An isoleucine on a strand of the bacterial citrate lyase acyl carrier protein offers its backbone for hydrogen bonding, and the CDR3 loop of a nanobody pairs with it. All structures and binding effects described here are computed, not measured.

Target: MEILKPAKAGTLESSDIYITIYPNESEGINIKLESIVMKQFGSQIKRVITKTLEEMGVENADVIAVDKGALDCTIQARVEAAAIRSSK

Starting nanobody: QVQLVESGGGLVQAGGSLRLSCAASGRTEFINASGWFRQAPGKEREIVGAISLDDGTTYYADSVRGRVTISRDYAQNTVYLQMNSLKPEDTAVYYCAASDVYSTRLQPPAEYYNYWGQGTQVTVSS

Structure prediction before any mutation:
Amino acid sequence: MEILKPAKAGTLESSDIYITIYPNESEGINIKLESIVMKQFGSQIKRVITKTLEEMGVENADVIAVDKGALDCTIQARVEAAAIRSSK
Amino acid sequence: QVQLVESGGGLVQAGGSLRLSCAASGRTEFINASGWFRQAPGKEREIVGAISLDDGTTYYADSVRGRVTISRDYAQNTVYLQMNSLKPEDTAVYYCAASDVYSTRLQPPAEYYNYWGQGTQVTVSS
Repeated sequence: MEILKPAKAGTLESSDIYITIYPNESEGINIKLESIVMKQFGSQIKRVITKTLEEMGVENADVIAVDKGALDCTIQARVEAAAIRSSK
Repeated sequence: QVQLVESGGGLVQAGGSLRLSCAASGRTEFINASGWFRQAPGKEREIVGAISLDDGTTYYADSVRGRVTISRDYAQNTVYLQMNSLKPEDTAVYYCAASDVYSTRLQPPAEYYNYWGQGTQVTVSS
């Protein structure tokens, strides 16, 4: 799967994560994260985002994520939605 | 929201050593990579090396490979640049930089370094 255009998924509401995804020029996966639980779960959130994209076959993407306490399954779902939207 | 303060610069004779420190404050949980850059008079700023704060992986520019080591003290939010076997061509202002972008590359692309210290002068006399 190739990221071809900007896309987004999720909301800024409690227990959600707002994902914006952009194409880049073969610069790998890059994530800028803001989270209300950054100290406790920041590394885990970045890992879920990265793993989800890699499992979808995404090699290159810039991601902006604003987390308001989303569960891992919510993070995965939002990343998947944003990636699908950005691929078309 | 992140501040970086360098220290440890100064005058040293060729063949000598210096250790530069970069203390980070503010919202340091957002920092994913730290790097050292330098700029000599009339030259463009160049990377010296970088460290991933996720896994500790380091990168060093060819011009300094084997003479420098980047390390960190996680508890004090401090990154160090140990420079050995210094040469007059190492004379420059040295900058600490940091990135709030997590990357799967060994180092983030240069445009992702968005926090910069004020710089510390290193002068190597012959």

Numbering is sequential along each chain, not by an antibody scheme. Edits are always to the nanobody, and the starting sequence is the first working design.

The first variant changes Arg27 to His, Glu29 to Leu and Tyr102 to Phe. Arg27 has no steady contact, Glu29 rests on target Met38 and Lys39, and Tyr102 pairs with the backbone of target Ile31 while packing against it and Lys46. The variant is predicted to bind far more weakly than the working design. No reliable pose emerges, so the cause is unclear.

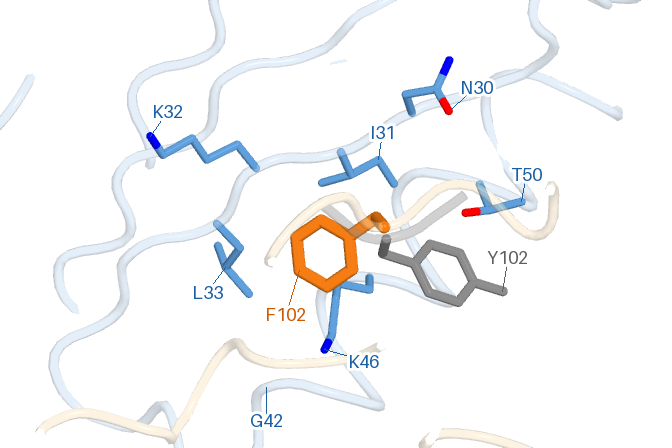
Tyr102 to Phe near target Ile31 and Lys46, overlaid on the earlier pose, with the old side chain gray, the new one orange and target residues blue. Each close-up shows one of several predicted models, with close polar atoms joined by dashes; only those that persist from model to model count as bonds in the text.

Glu29 to Tyr is next paired with Asp100 to Glu, at a residue that packs on and salt-bridges to target Lys32. The pair seems to diminish predicted affinity. Tyr29 touches only target Lys39, and Glu100 keeps the bridge without the packing, perhaps because the longer acid fits less snugly.

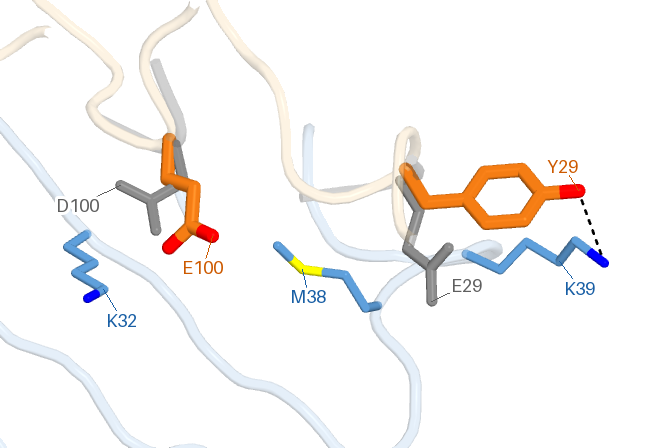
Glu29 to Tyr and Asp100 to Glu, with target Lys32, Met38 and Lys39.

Glu29 to Tyr recurs with Val101 to Ile, where the valine lies against target Asn30. This combination weakens modelled affinity. Both new residues keep the old partners, so the contacts offer no explanation.

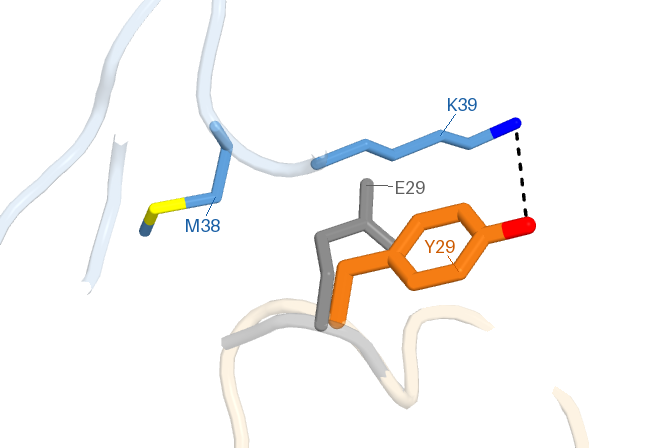
Glu29 to Tyr, with target Met38 and Lys39.

Arg27 to Asp reverses a charge that has no steady partner, while Val101 to Ala trims the side chain on target Asn30. Should these edits be adopted, the target is expected to be held far more weakly. The complex cannot be placed with confidence; lost packing or repulsion from target Glu34 could contribute.

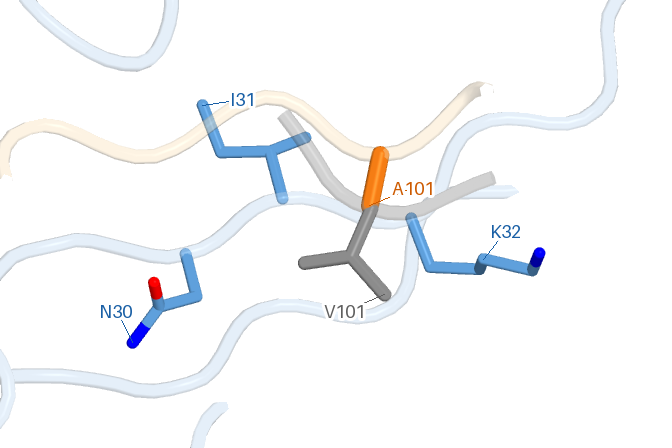
Val101 to Ala, with target Asn30, Ile31 and Lys32.

Tyr102 to Phe returns at target Ile31, alongside Arg105 to Gln and Tyr112 to Asn. Arg105 leans on target Glu27, and Tyr112 touches target Asn30 and hydrogen-bonds to Asp62. The variant likely ranks far below the working design. Its pose is unresolved, possibly because three CDR3 contacts change at once.

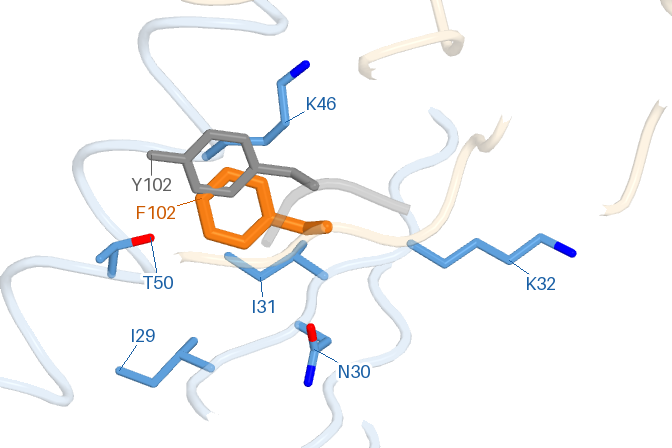
Tyr102 to Phe, overlaid on the earlier pose, near target Ile31, Lys46 and Thr50.

Glu29 to Trp, Asp100 to His and Val101 to Phe place rings where the old residues meet target Met38 and Lys39, Lys32, and Asn30, respectively. Introducing them sharply lowers computed affinity. No dependable pose remains, plausibly through added bulk and removal of the acid facing target Lys32.

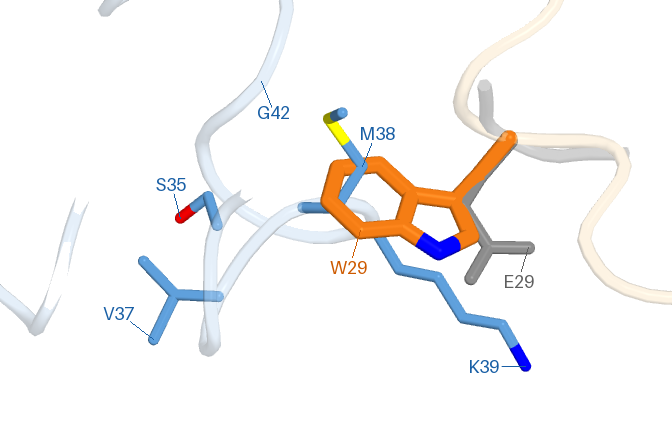
Glu29 to Trp, overlaid on the earlier pose, near target Met38 and Lys39.

Ser103 to Thr alters a hydrogen-bond partner of target Asn30, and Tyr112 to Pro removes the ring touching target Asn30 and Asp62. This variant is predicted to bind more weakly. Thr103 keeps its bond, but Pro112 has no steady contact and may also distort the loop.

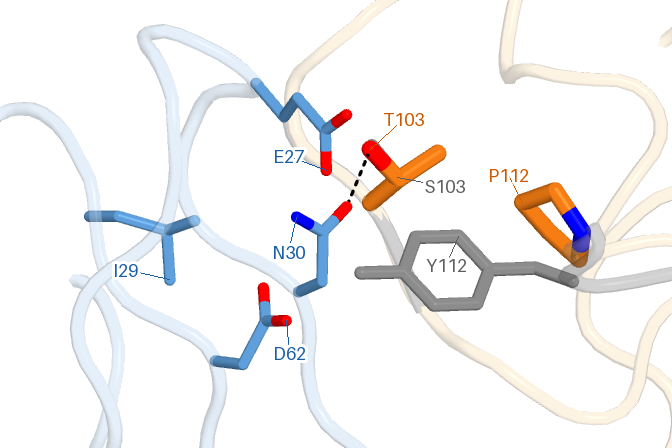
Ser103 to Thr and Tyr112 to Pro, with target Asn30 and Asp62.

Glu29 to Tyr now comes with Phe30 to Tyr and Leu106 to Lys. Phe30 packs against target Glu34 and Met38, while Leu106 has no steady partner. The edits seem to enhance predicted affinity, and all three enter the working design. Tyr29 rests on target Lys39, and Lys106 stays free. Tyr30 retains the packing and hydrogen-bonds to target Glu34, which also gains a salt bridge from nanobody Arg27. These polar links are a plausible cause, although no edit is isolated.

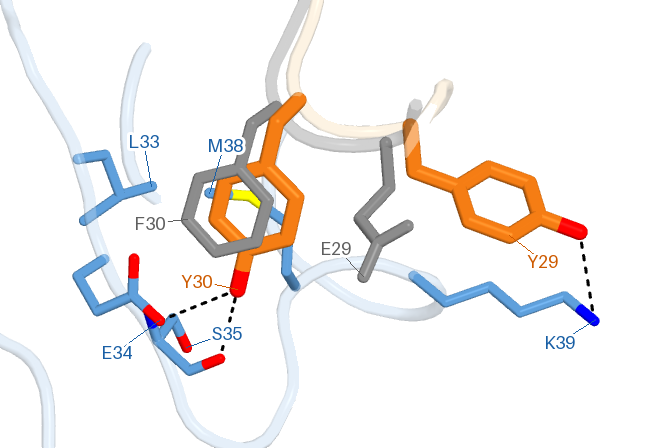
Phe30 to Tyr and Glu29 to Tyr, with target Glu34, Met38 and Lys39.

Asn32 to Ser shortens a CDR1 residue hydrogen-bonded to target Lys46. The edit improves modelled affinity and is carried forward. Ser32 keeps the bond, and nanobody Asp54 in CDR2 now salt-bridges to target Lys46 and hydrogen-bonds to Ser43. The smaller side chain may let CDR2 approach this helix, outweighing contacts lost by nanobody Pro109 and Tyr112.

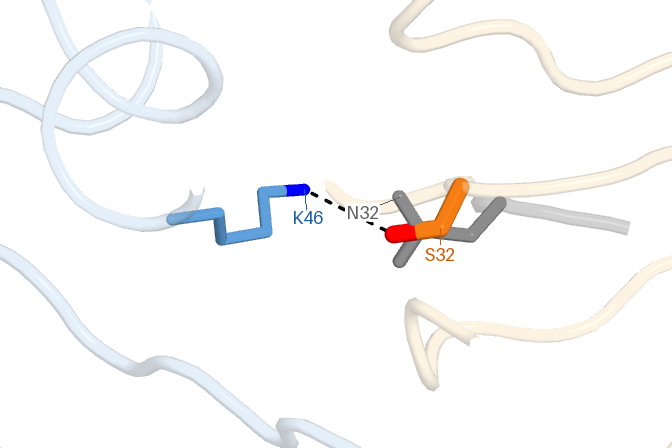
Asn32 to Ser, with target Lys46.

Val101 to Gln and Ser103 to His both affect target Asn30, which the serine hydrogen-bonds and the valine now packs against, along with target Lys32. With these edits, the target is expected to be held far more weakly. His103 keeps the bond, but Gln101 only grazes the strand and the pose shifts, suggesting that the larger polar pair fits poorly.

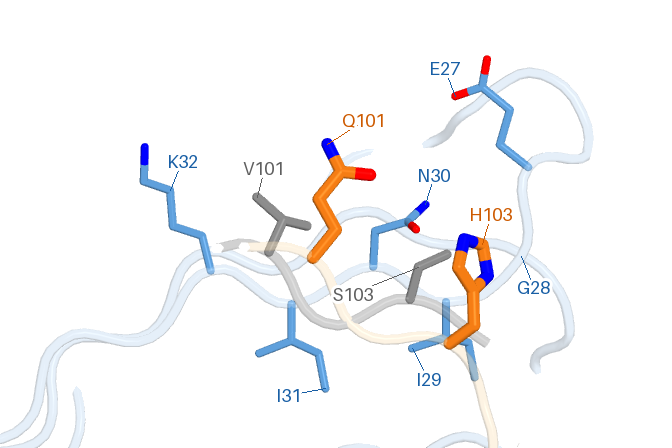
Val101 to Gln and Ser103 to His, with target Asn30, Ile31 and Lys32.

Val101 to Trp, Tyr102 to Ile and Thr104 to Val change residues lying along target Ile29 to Lys32, including a threonine whose side chain bonds to the Ile29 backbone. The variant likely ranks below the working design. Backbone pairing survives and Trp101 reaches target Asp62 and Ile64, but Val104 lacks the bonding hydroxyl and nanobody Tyr30 releases target Glu34. The extra packing apparently cannot compensate.

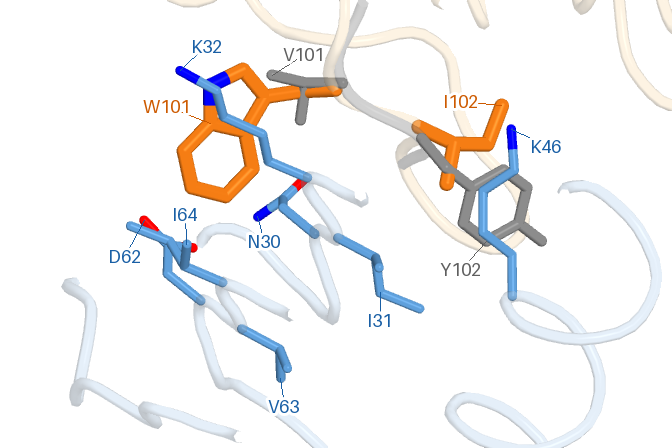
Val101 to Trp and Tyr102 to Ile, with target Asn30, Ile31, Lys32, Asp62 and Ile64.

Val101 to Ile, on target Asn30 and Lys32, is combined with Glu111 to Ser, at a position without steady contact. Introducing them keeps computed affinity about the same, and the working design stands. Ile101 still touches target Asn30 and Ser111 remains free, consistent with tolerance of a similar branched side chain.

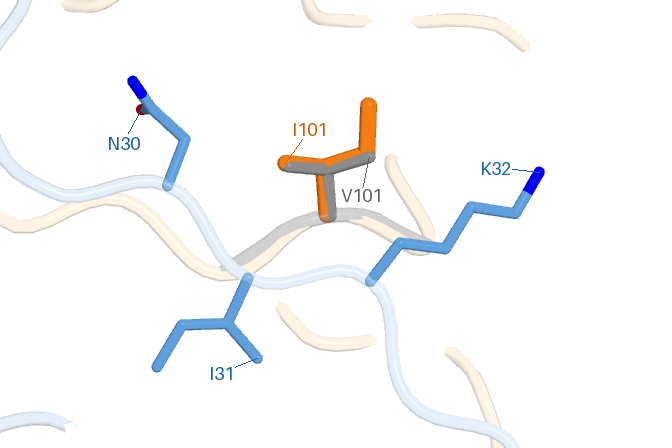
Val101 to Ile, with target Asn30, Ile31 and Lys32.

Ala33 to Arg and Ser34 to Thr change CDR1 residues that do not steadily touch the target. The variant is predicted to bind more tightly and becomes the working design. Neither new residue makes steady contact, and nanobody Ser32 loses its bond to target Lys46. The contacts do not explain the gain, which may reflect loop shape.

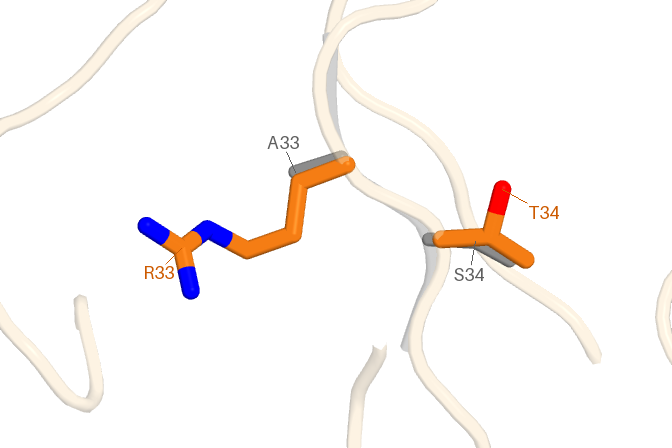
Ala33 to Arg and Ser34 to Thr, with no target residue near enough to draw.

Arg27 to Lys, Ser32 to Arg and Tyr102 to Leu follow. Arg27 bridges to target Glu34, Ser32 grazes target Lys46, and Tyr102 packs on target Ile31, Lys46 and Thr50. The set seems to diminish predicted affinity greatly. No pose is trustworthy; a long cation beside target Lys46 is one possible cause.

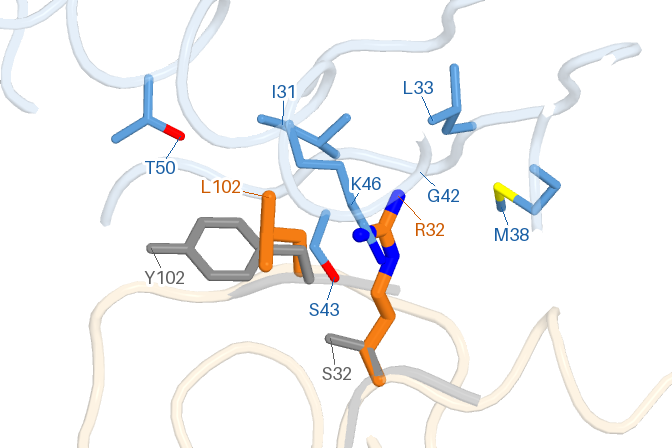
Tyr102 to Leu and Ser32 to Arg, overlaid on the earlier pose, near target Ile31, Lys46 and Thr50.

Arg27 to Tyr, Thr104 to Met and Arg105 to Phe replace polar partners of target Glu34, of the Ile29 backbone, and of Glu27 and Asn30, respectively. They greatly weaken modelled affinity. The binding mode becomes uncertain, perhaps because both ends of the strand lose polar anchors.

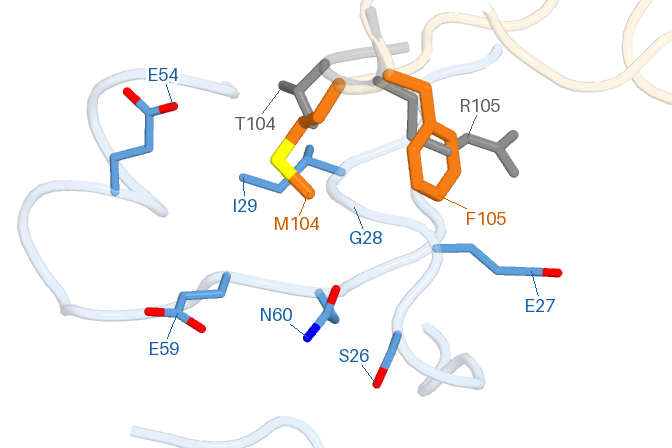
Thr104 to Met and Arg105 to Phe, overlaid on the earlier pose, near target Glu27 and Ile29.

Asp54 to Gly removes the side chain engaging target Ser43 and Lys46. Should it be adopted, the target is expected to be held more weakly. Gly54 makes no steady contact, and although nanobody Ser32 regains target Lys46, a neutral hydroxyl is probably a poor substitute for the carboxylate.

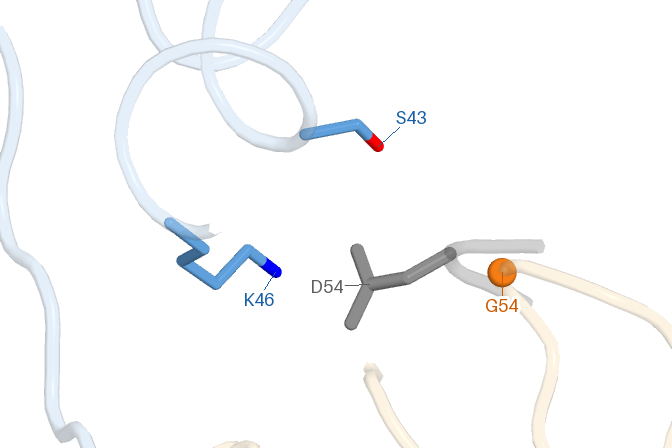
Asp54 to Gly, with target Ser43 and Lys46.

Tyr102 to Phe, against target Ile31, Lys46 and Thr50, is paired with Ser103 to Phe, at the hydrogen bond to target Asn30. The variant likely ranks below the working design. Phe102 keeps the backbone pairing but misses target Thr50, and target Asn30 loses its bonds to nanobody positions 103 and 105. Either missing hydroxyl could matter.

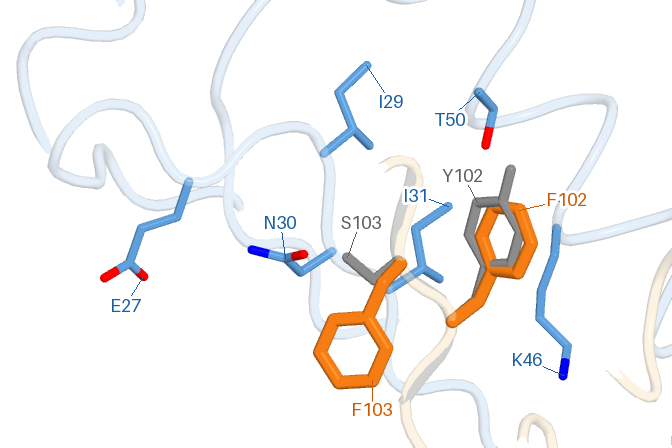
Tyr102 to Phe and Ser103 to Phe, with target Asn30, Ile31, Lys46 and Thr50.

Tyr30 to Leu removes a ring that packs on target Met38 and bonds to Glu34 and the Ser35 backbone, while Asp100 to Asn neutralizes the partner of target Lys32. Introducing both sharply lowers computed affinity. Leu30 loses steady contact, Asn100 only brushes the strand, and nanobody Arg27 lets go of target Glu34. Losing both salt bridges and the ring probably accounts for the drop.

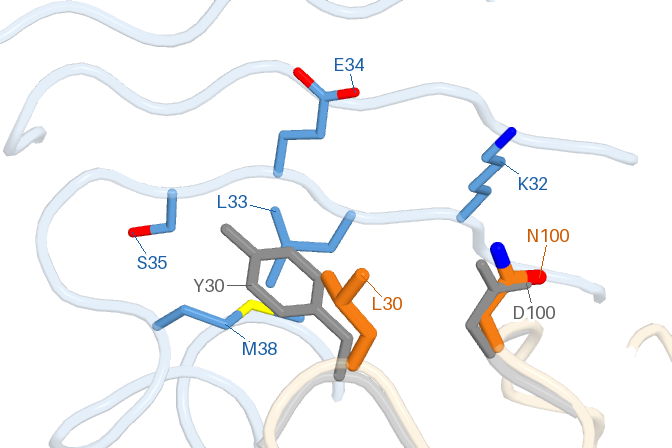
Tyr30 to Leu and Asp100 to Asn, with target Lys32, Glu34, Ser35 and Met38.

The best design overall carries Glu29 to Tyr, Phe30 to Tyr, Asn32 to Ser, Ala33 to Arg, Ser34 to Thr and Leu106 to Lys. It is predicted to bind far better than the start, with a confidently modelled interface.

Final nanobody: QVQLVESGGGLVQAGGSLRLSCAASGRTYYISRTGWFRQAPGKEREIVGAISLDDGTTYYADSVRGRVTISRDYAQNTVYLQMNSLKPEDTAVYYCAASDVYSTRKQPPAEYYNYWGQGTQVTVSS

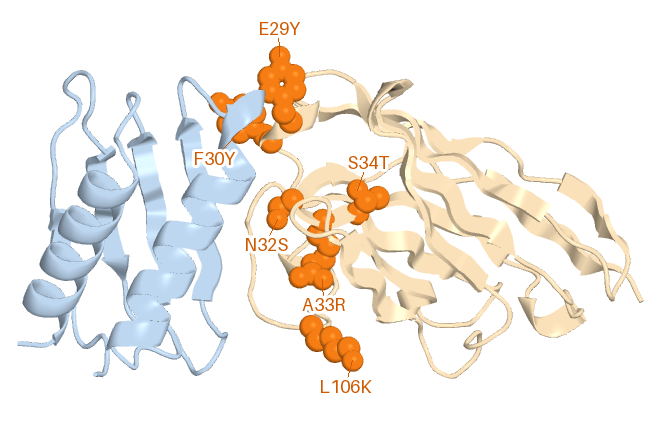
The final complex, with the target pale blue, the nanobody pale orange and side chains that differ from the start as orange spheres.

Against this target, the predictions favor a CDR3 that pairs with the backbone of target Ile29 and Ile31 through Thr104 and Tyr102. Around that pairing, they favor Asp100 opposite target Lys32, a modest branched residue at nanobody position 101, and polar Ser103 and Arg105 at target Asn30 and Glu27. In CDR1, Tyr30 covers target Met38 and shares Glu34 with nanobody Arg27, while Tyr29 rests on target Lys39. Target Lys46 and Ser43 are best served by an acid at nanobody position 54, with a small residue at 32; only these two preferences rest on single edits. The combined edits suggest avoiding replacement of nanobody Arg27, loss of the acid facing target Lys32, a large cation beside target Lys46, and hydrophobic substitutes for the groups that hydrogen-bond to the strand.